A binder for this site on an XRE family transcriptional regulator from Hyphomicrobiales has to match a chemically mixed surface. Aliphatic side chains lie beside charged groups and stretches of loop backbone, and covering the former risks stripping water from the latter without supplying new partners.

Target sequence: MITAPQLRAARALLGIDQRRLAELSGLSVPTIQRMEASESIIRGNVDSLMKLIGALDLAGVELIAEGASSQTGGRGVRLKADFDPAKVLGGVDADAKIPVRSVA

The starting design was a helical minibinder of 80 residues: PSEKEMWEMAQEVVIAEYQISKNNRRRKERGLPPDEESQAALVARLHGLMILFKRAGEEELFDNAAKMFRIMGLEPPEVQ

All structures and effects described here came from computation, and none was measured experimentally. Each step was made on the best design up to that point, the current lead, and compared with it.

## Step 1: Glu8Ala+Ser21Ala

The paired edits Glu8Ala+Ser21Ala, in binder helix 1, gave a predicted gain and were carried forward. Glu8 had rested against target Met1 and Ile41, whereas Ala8 reached only Met1, and binder Ile15 picked up target Ile2. Position 21 made no lasting contact in either form. Removing a carboxylate from nonpolar surroundings may have contributed, as may alanine's preference for helices, but neither edit was tested alone.

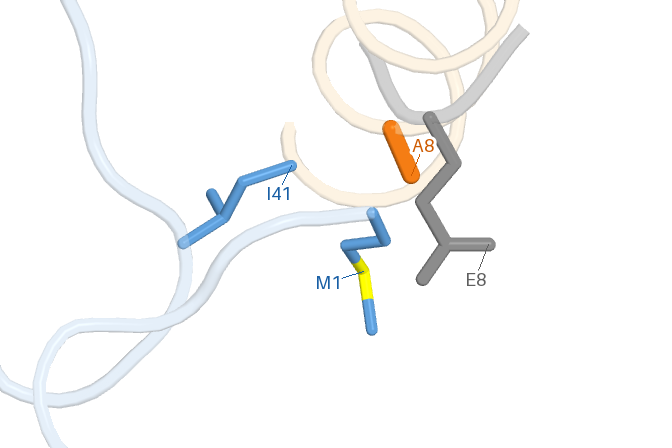
Glu8Ala beside target Met1 and Ile41, with the old side chain in gray, the new one in orange and target residues in blue. These views use one predicted model apiece and draw its polar contacts as dashes; the text follows the consensus of the predictions, so the two can differ.

## Step 2: Trp7Thr

Trp7Thr left predicted affinity essentially unchanged and was not adopted. Both side chains lay against target Arg43 from helix 1, although binder Gln11 lost its packing with target Ile2 in the variant. The large indole ring therefore appeared dispensable.

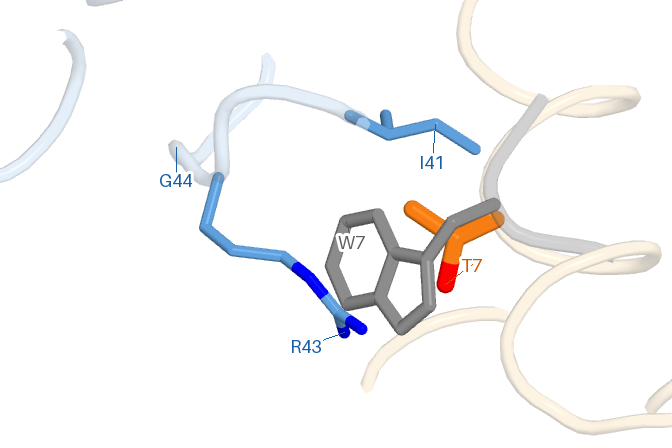
Trp7Thr with target Ile41, Arg43 and Gly44.

## Step 3: Glu12Ile

Glu12Ile, in helix 1, was expected neither to help nor to hurt, and the current lead stood. Glu12 had packed against target Met1 and hydrogen-bonded to its backbone, while isoleucine only grazed that residue. Binder Gln11 also lost contact with target Ile41. The hydrogen bond apparently added little, as is common where water can compete.

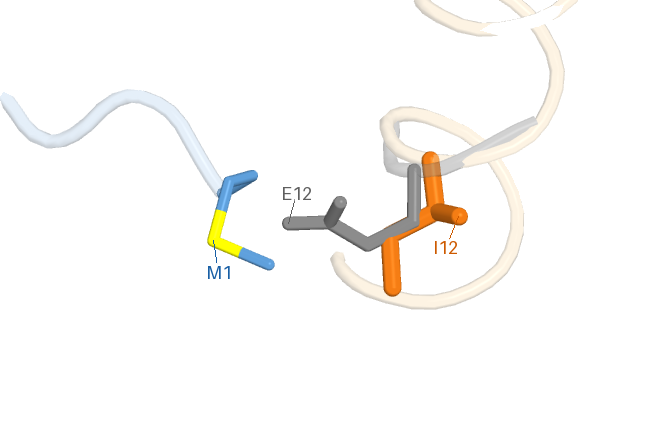
Glu12Ile next to target Met1.

## Step 4: Gln11Tyr

A large predicted loss followed Gln11Tyr, which was discarded. From helix 1, Gln11 had hydrogen-bonded to the backbone of target Ile2 and Ile42 while nestling against Ile2 and Ile41, thereby bridging separate loops. The tyrosine variant could not be placed reliably, so its contacts were unknown. A bulky ring probably could not substitute for a slim amide that both donates and accepts hydrogen bonds.

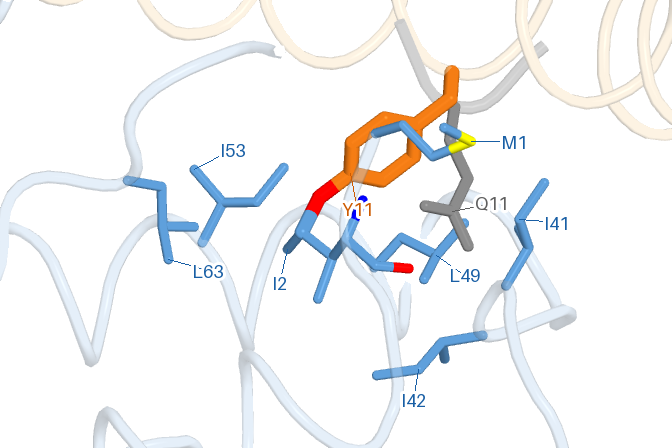
Gln11Tyr among target residues including Met1, Ile2, Ile41 and Ile42.

## Step 5: Lys22Glu

Lys22Glu was predicted to diminish binding, so lysine stayed. This helix 1 residue had formed a salt bridge with target Asp57, and glutamate found no stable partner. The charge reversal likely replaced an attraction with repulsion between carboxylates.

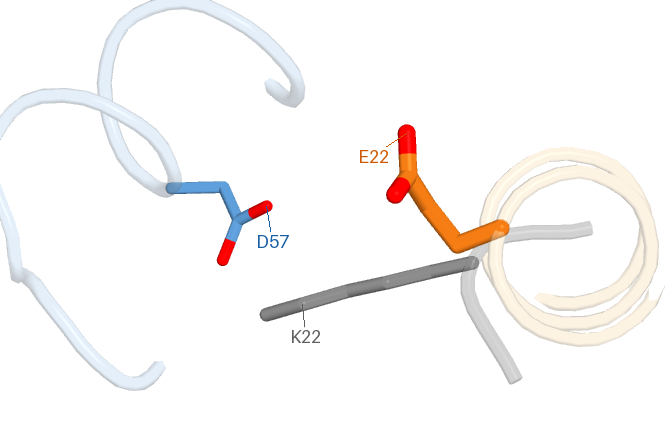
Lys22Glu and target Asp57.

## Step 6: Tyr18Gln

Predicted affinity was lower with Tyr18Gln in helix 1, and the edit was dropped. Tyr18 had spread across target Met50, Ile53, Gly54 and Asp57 and hydrogen-bonded to Asp57. Glutamine retained Met50 and Ile53 and bonded to the Met50 backbone, but no longer reached Gly54 or Asp57.

New contacts elsewhere, from binder Trp7 to target Gly44 and from binder Asn64 to target Asn45 and the Val46 backbone, did not compensate. A broad ring plausibly suited the shallow surface that glycine leaves on a helix.

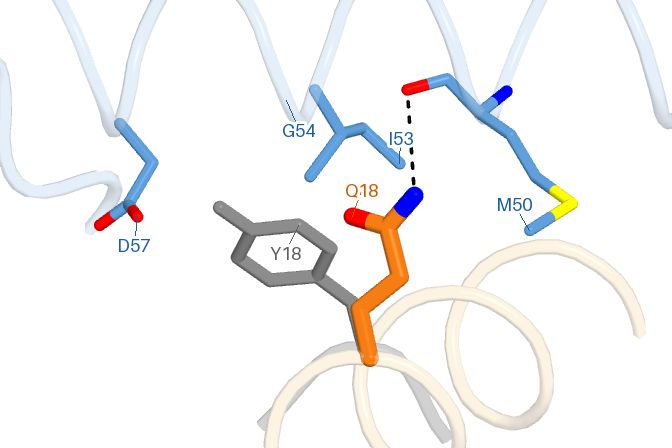
Tyr18Gln facing target Met50, Ile53, Gly54 and Asp57.

## Step 7: Gln11Glu+Glu12Asp

Together, Gln11Glu+Glu12Asp were expected to reduce affinity, and neither was kept. Glu11 preserved the hydrogen bond to the backbone of target Ile2, lost that to Ile42, and packed against Leu49 instead of Ile2 and Ile41. Asp12 still bonded to the backbone of target Met1 but no longer packed there. Binder Lys4 gained target Ile41, while binder Ile15 lost target Ile53.

A charged carboxylate cannot donate a hydrogen bond as glutamine does, which could explain the broken link to Ile42. This step could not divide the loss between the edits.

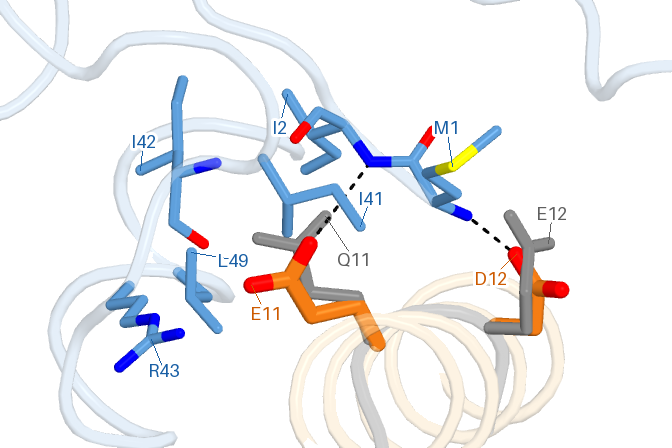
Gln11Glu+Glu12Asp with target Met1, Ile2, Ile41, Ile42, Arg43 and Leu49.

## Step 8: Glu17Arg

The helix 1 edit Glu17Arg was expected to hurt and was set aside. Glu17 had leaned on target Met50, which arginine merely brushed. Binder Val14 and Ile71 gained contacts with target Leu49 and Met50, respectively, and binder Ile15 lost target Ile53. These mixed changes did not clearly explain the outcome.

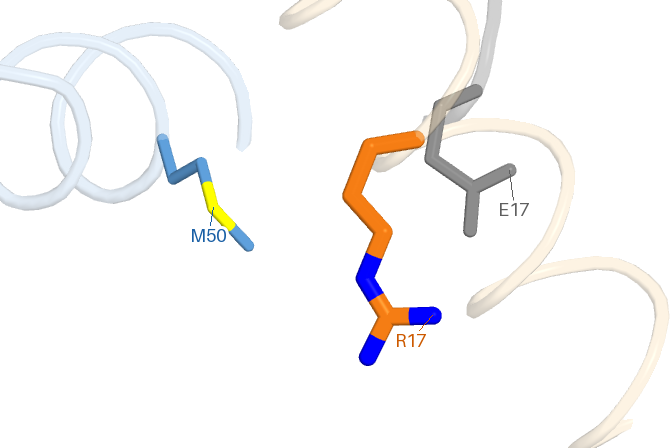
Glu17Arg near target Met50.

## Step 9: Ala8Tyr

Ala8Tyr made no appreciable difference to predicted affinity, and alanine remained. Tyrosine kept the contact with target Met1 and added Ile41. Binder Trp7 and Asn64 also reached target Gly44 and Asn45, respectively, while binder Ile15 lost target Ile2. Position 8 seemed to accept small and large uncharged residues alike, with no benefit from the extra coverage.

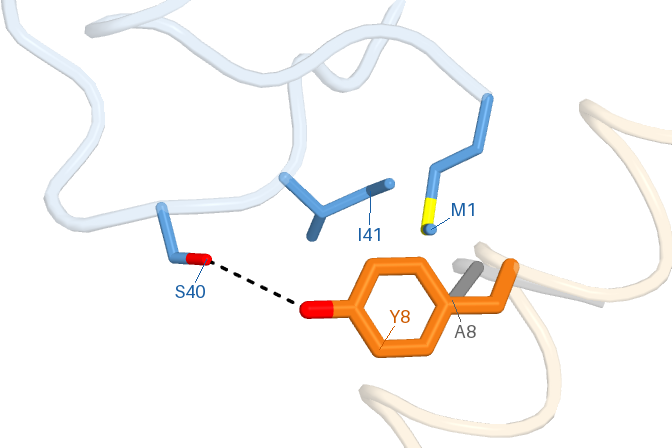
Ala8Tyr alongside target Met1, Ser40 and Ile41.

## Step 10: Lys4Glu

Lys4Glu, near the start of helix 1, was predicted to boost binding and entered the current lead. Lysine had only skimmed target Ser40 and Ile41. Glutamate hydrogen-bonded to Ser40, packed against Ile41 and formed a salt bridge with Arg43. Farther away, binder Val14 gained target Leu49 and binder Lys67 gained target Val46. A loop presenting a hydroxyl and a positive charge was probably better matched by a carboxylate than by another cation.

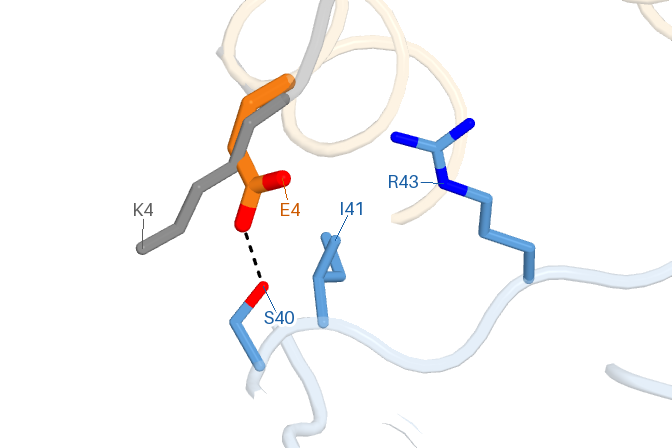
Lys4Glu with target Ser40, Ile41 and Arg43.

## Step 11: Asn64Ala

In helix 3, Asn64Ala produced a predicted loss and was not retained. Asn64 had hydrogen-bonded to the backbone of target Gly44 and packed against Val46, which alanine scarcely reached. The salt bridge from binder Glu3 to target Arg43 also disappeared, as did the Val14 and Lys67 contacts gained in step 10. A methyl group may have been too small to support this part of the interface.

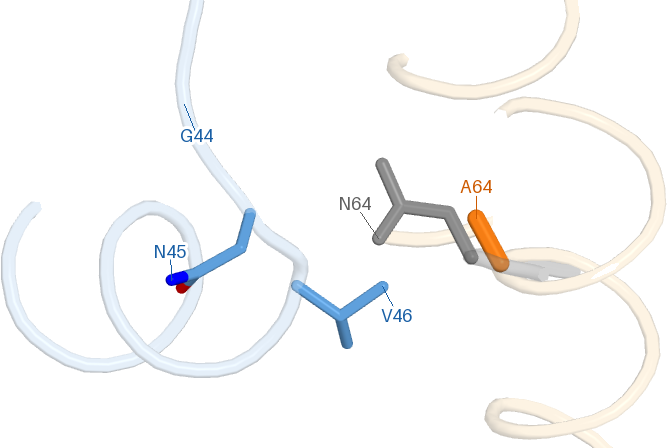
Asn64Ala beside target Gly44, Asn45 and Val46.

## Step 12: Asn64Leu

With Asn64Leu, predicted affinity was about the same, and the current lead kept asparagine. Leucine gave up the hydrogen bond to target Gly44 but stayed against Val46. Set beside the alanine result, this suggested that covering Val46 mattered more than bonding to the loop.

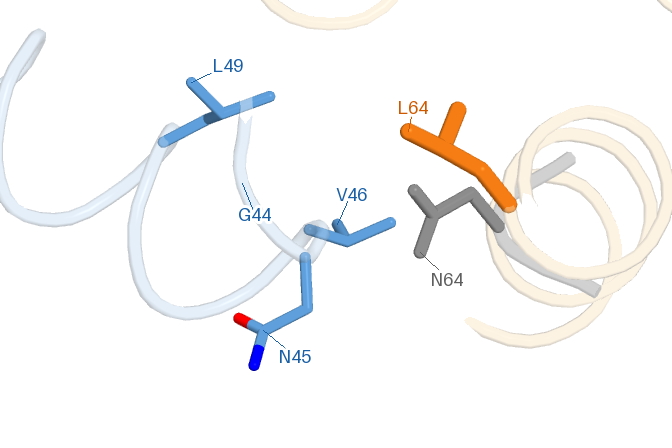
Asn64Leu with target Gly44, Asn45, Val46 and Leu49.

## Step 13: Glu12Asp

On its own, Glu12Asp was expected to reduce affinity, so glutamate stayed. In the current lead Glu12 simply packed against target Met1, and aspartate kept that contact while adding a hydrogen bond to the Met1 backbone. The contacts thus did not account for the loss. Aspartate favors helices less than glutamate or isoleucine does, a possible cause that also fitted the neutral outcome of step 3.

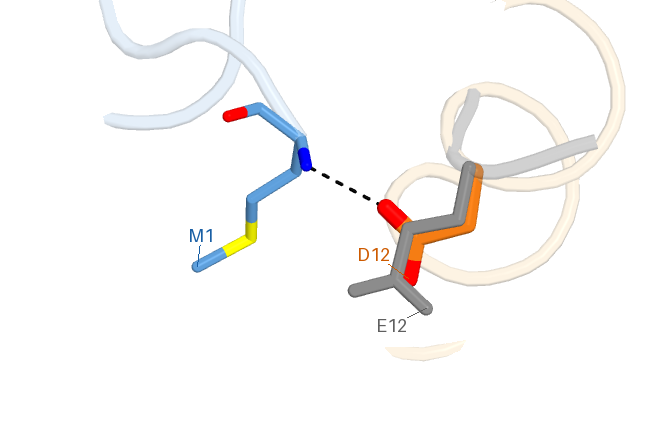
Glu12Asp and target Met1.

## Step 14: Glu4Lys+Val14Ile

The combination Glu4Lys+Val14Ile was predicted to diminish binding and was not carried forward. Lys4 touched target Ile41 but lacked the hydrogen bond to Ser40 and the salt bridge to Arg43. Farther along helix 1, Ile14 met target Val46, Leu49 and Met50 just as valine had, while binder Glu17 lost Met50. Reversal of step 10 was a likely cause, and the separate effect of Val14Ile remained unknown.

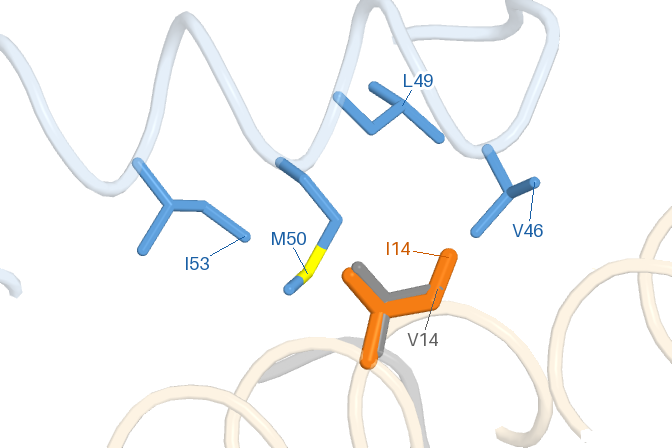
Val14Ile among target Val46, Leu49, Met50 and Ile53.

## Step 15: Ala10Leu

Ala10Leu was expected to enhance affinity, and the variant became the current lead. Alanine had made no persistent contact, whereas leucine extended from helix 1 to target Val46. Binder Glu12 stopped packing against target Met1, and binder Asn64 lost its hydrogen bond to target Gly44. Burying more of the nonpolar valine presumably outweighed those changes.

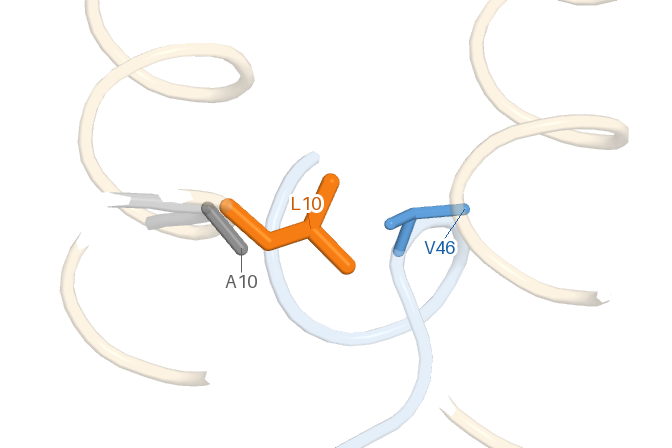
Ala10Leu next to target Val46.

## Step 16: Ile71Ser

Predicted affinity was lower after Ile71Ser in helix 3, so isoleucine was retained. Ile71 had sat against target Val46 and Asp47, and serine engaged neither. Binder Leu10, Val14 and Tyr18 also lost their respective contacts with target Val46, Leu49 and Met50. The nonpolar bulk of isoleucine may therefore have helped seat helix 1 as well as covering the target directly.

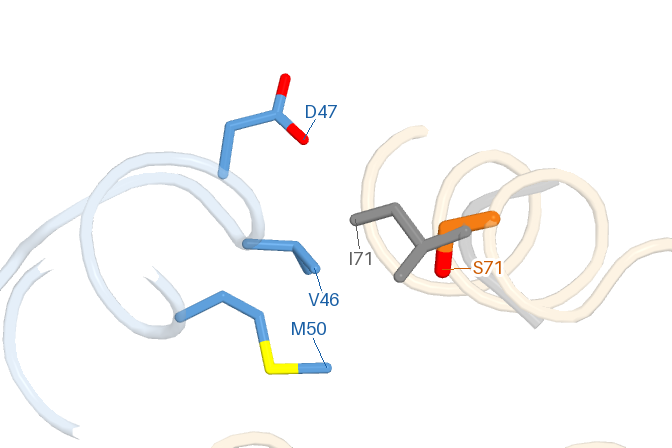
Ile71Ser with target Val46, Asp47 and Met50.

## Step 17: Asn64Lys

Asn64Lys was expected to hurt and was not adopted. In the current lead, Asn64 packed against target Asn45 and Val46 and hydrogen-bonded to the Val46 backbone. Lysine exchanged all of this for a bond to the Gly44 backbone, and binder Glu12 lost its bond to the backbone of target Met1. Contact with Val46 again offered the simplest reading, since asparagine and leucine maintained it while alanine and lysine did not.

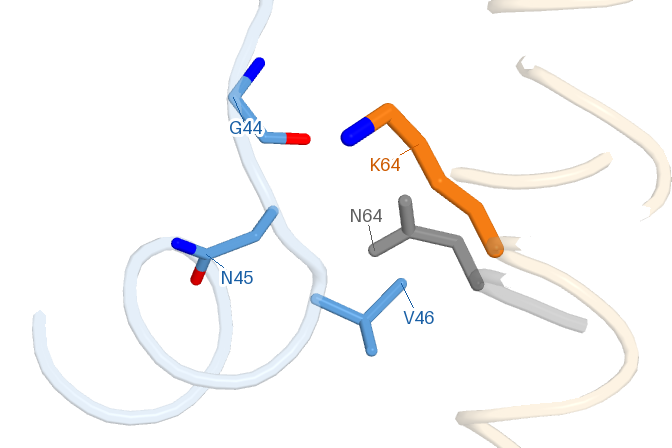
Asn64Lys near target Gly44, Asn45 and Val46.

## The final design and the target's preferences

The best design overall was the variant from step 15, which carried Lys4Glu+Glu8Ala+Ala10Leu+Ser21Ala. It showed a large predicted gain over the starting design, and its interface was modelled with confidence.

Final sequence: PSEEEMWAMLQEVVIAEYQIAKNNRRRKERGLPPDEESQAALVARLHGLMILFKRAGEEELFDNAAKMFRIMGLEPPEVQ

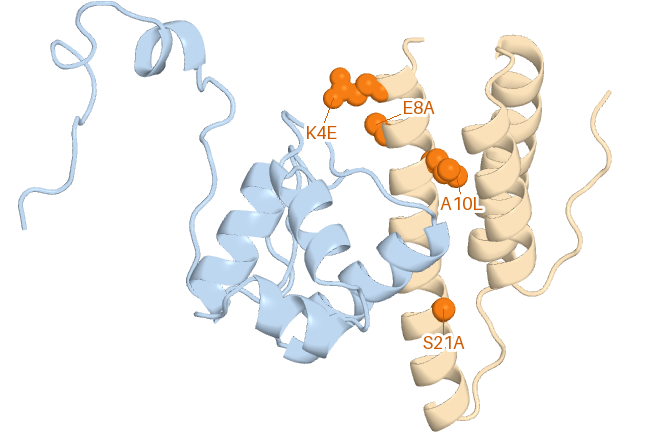
The whole final complex, with the target in pale blue, the binder in pale orange and side chains that differ from the start as orange spheres.

The predictions favored a binder that met the target's loops with well-fitted polar groups and covered the neighboring helix with nonpolar ones. Glutamine at binder position 11 linked the backbones of target Ile2 and Ile42, and tyrosine at position 18 spanned the target surface from Met50 to Asp57. Around target Val46, the preferred binder residues were the aliphatic Leu10 and Ile71, with asparagine or leucine at position 64. Binder Val14 and Met68 also lined this patch, though neither was tested alone.

Complementary charges were favored at the edges, with binder Lys22 facing target Asp57 and binder Glu4 beside target Ser40 and Arg43. In the final model Glu4 retained its Ser40 and Ile41 contacts but not the salt bridge, so its benefit may not have rested on that ion pair. Binder positions 7 and 8 were more permissive, accepting threonine and tyrosine, respectively.

The predictions argued most strongly against tyrosine at binder position 11. They also disfavored lysine at 4, aspartate at 12, arginine at 17, glutamine at 18, glutamate at 22, and replacements at 64 or 71 that gave up packing against target Val46. An added hydrogen bond or a wider contact did not by itself ensure a predicted gain.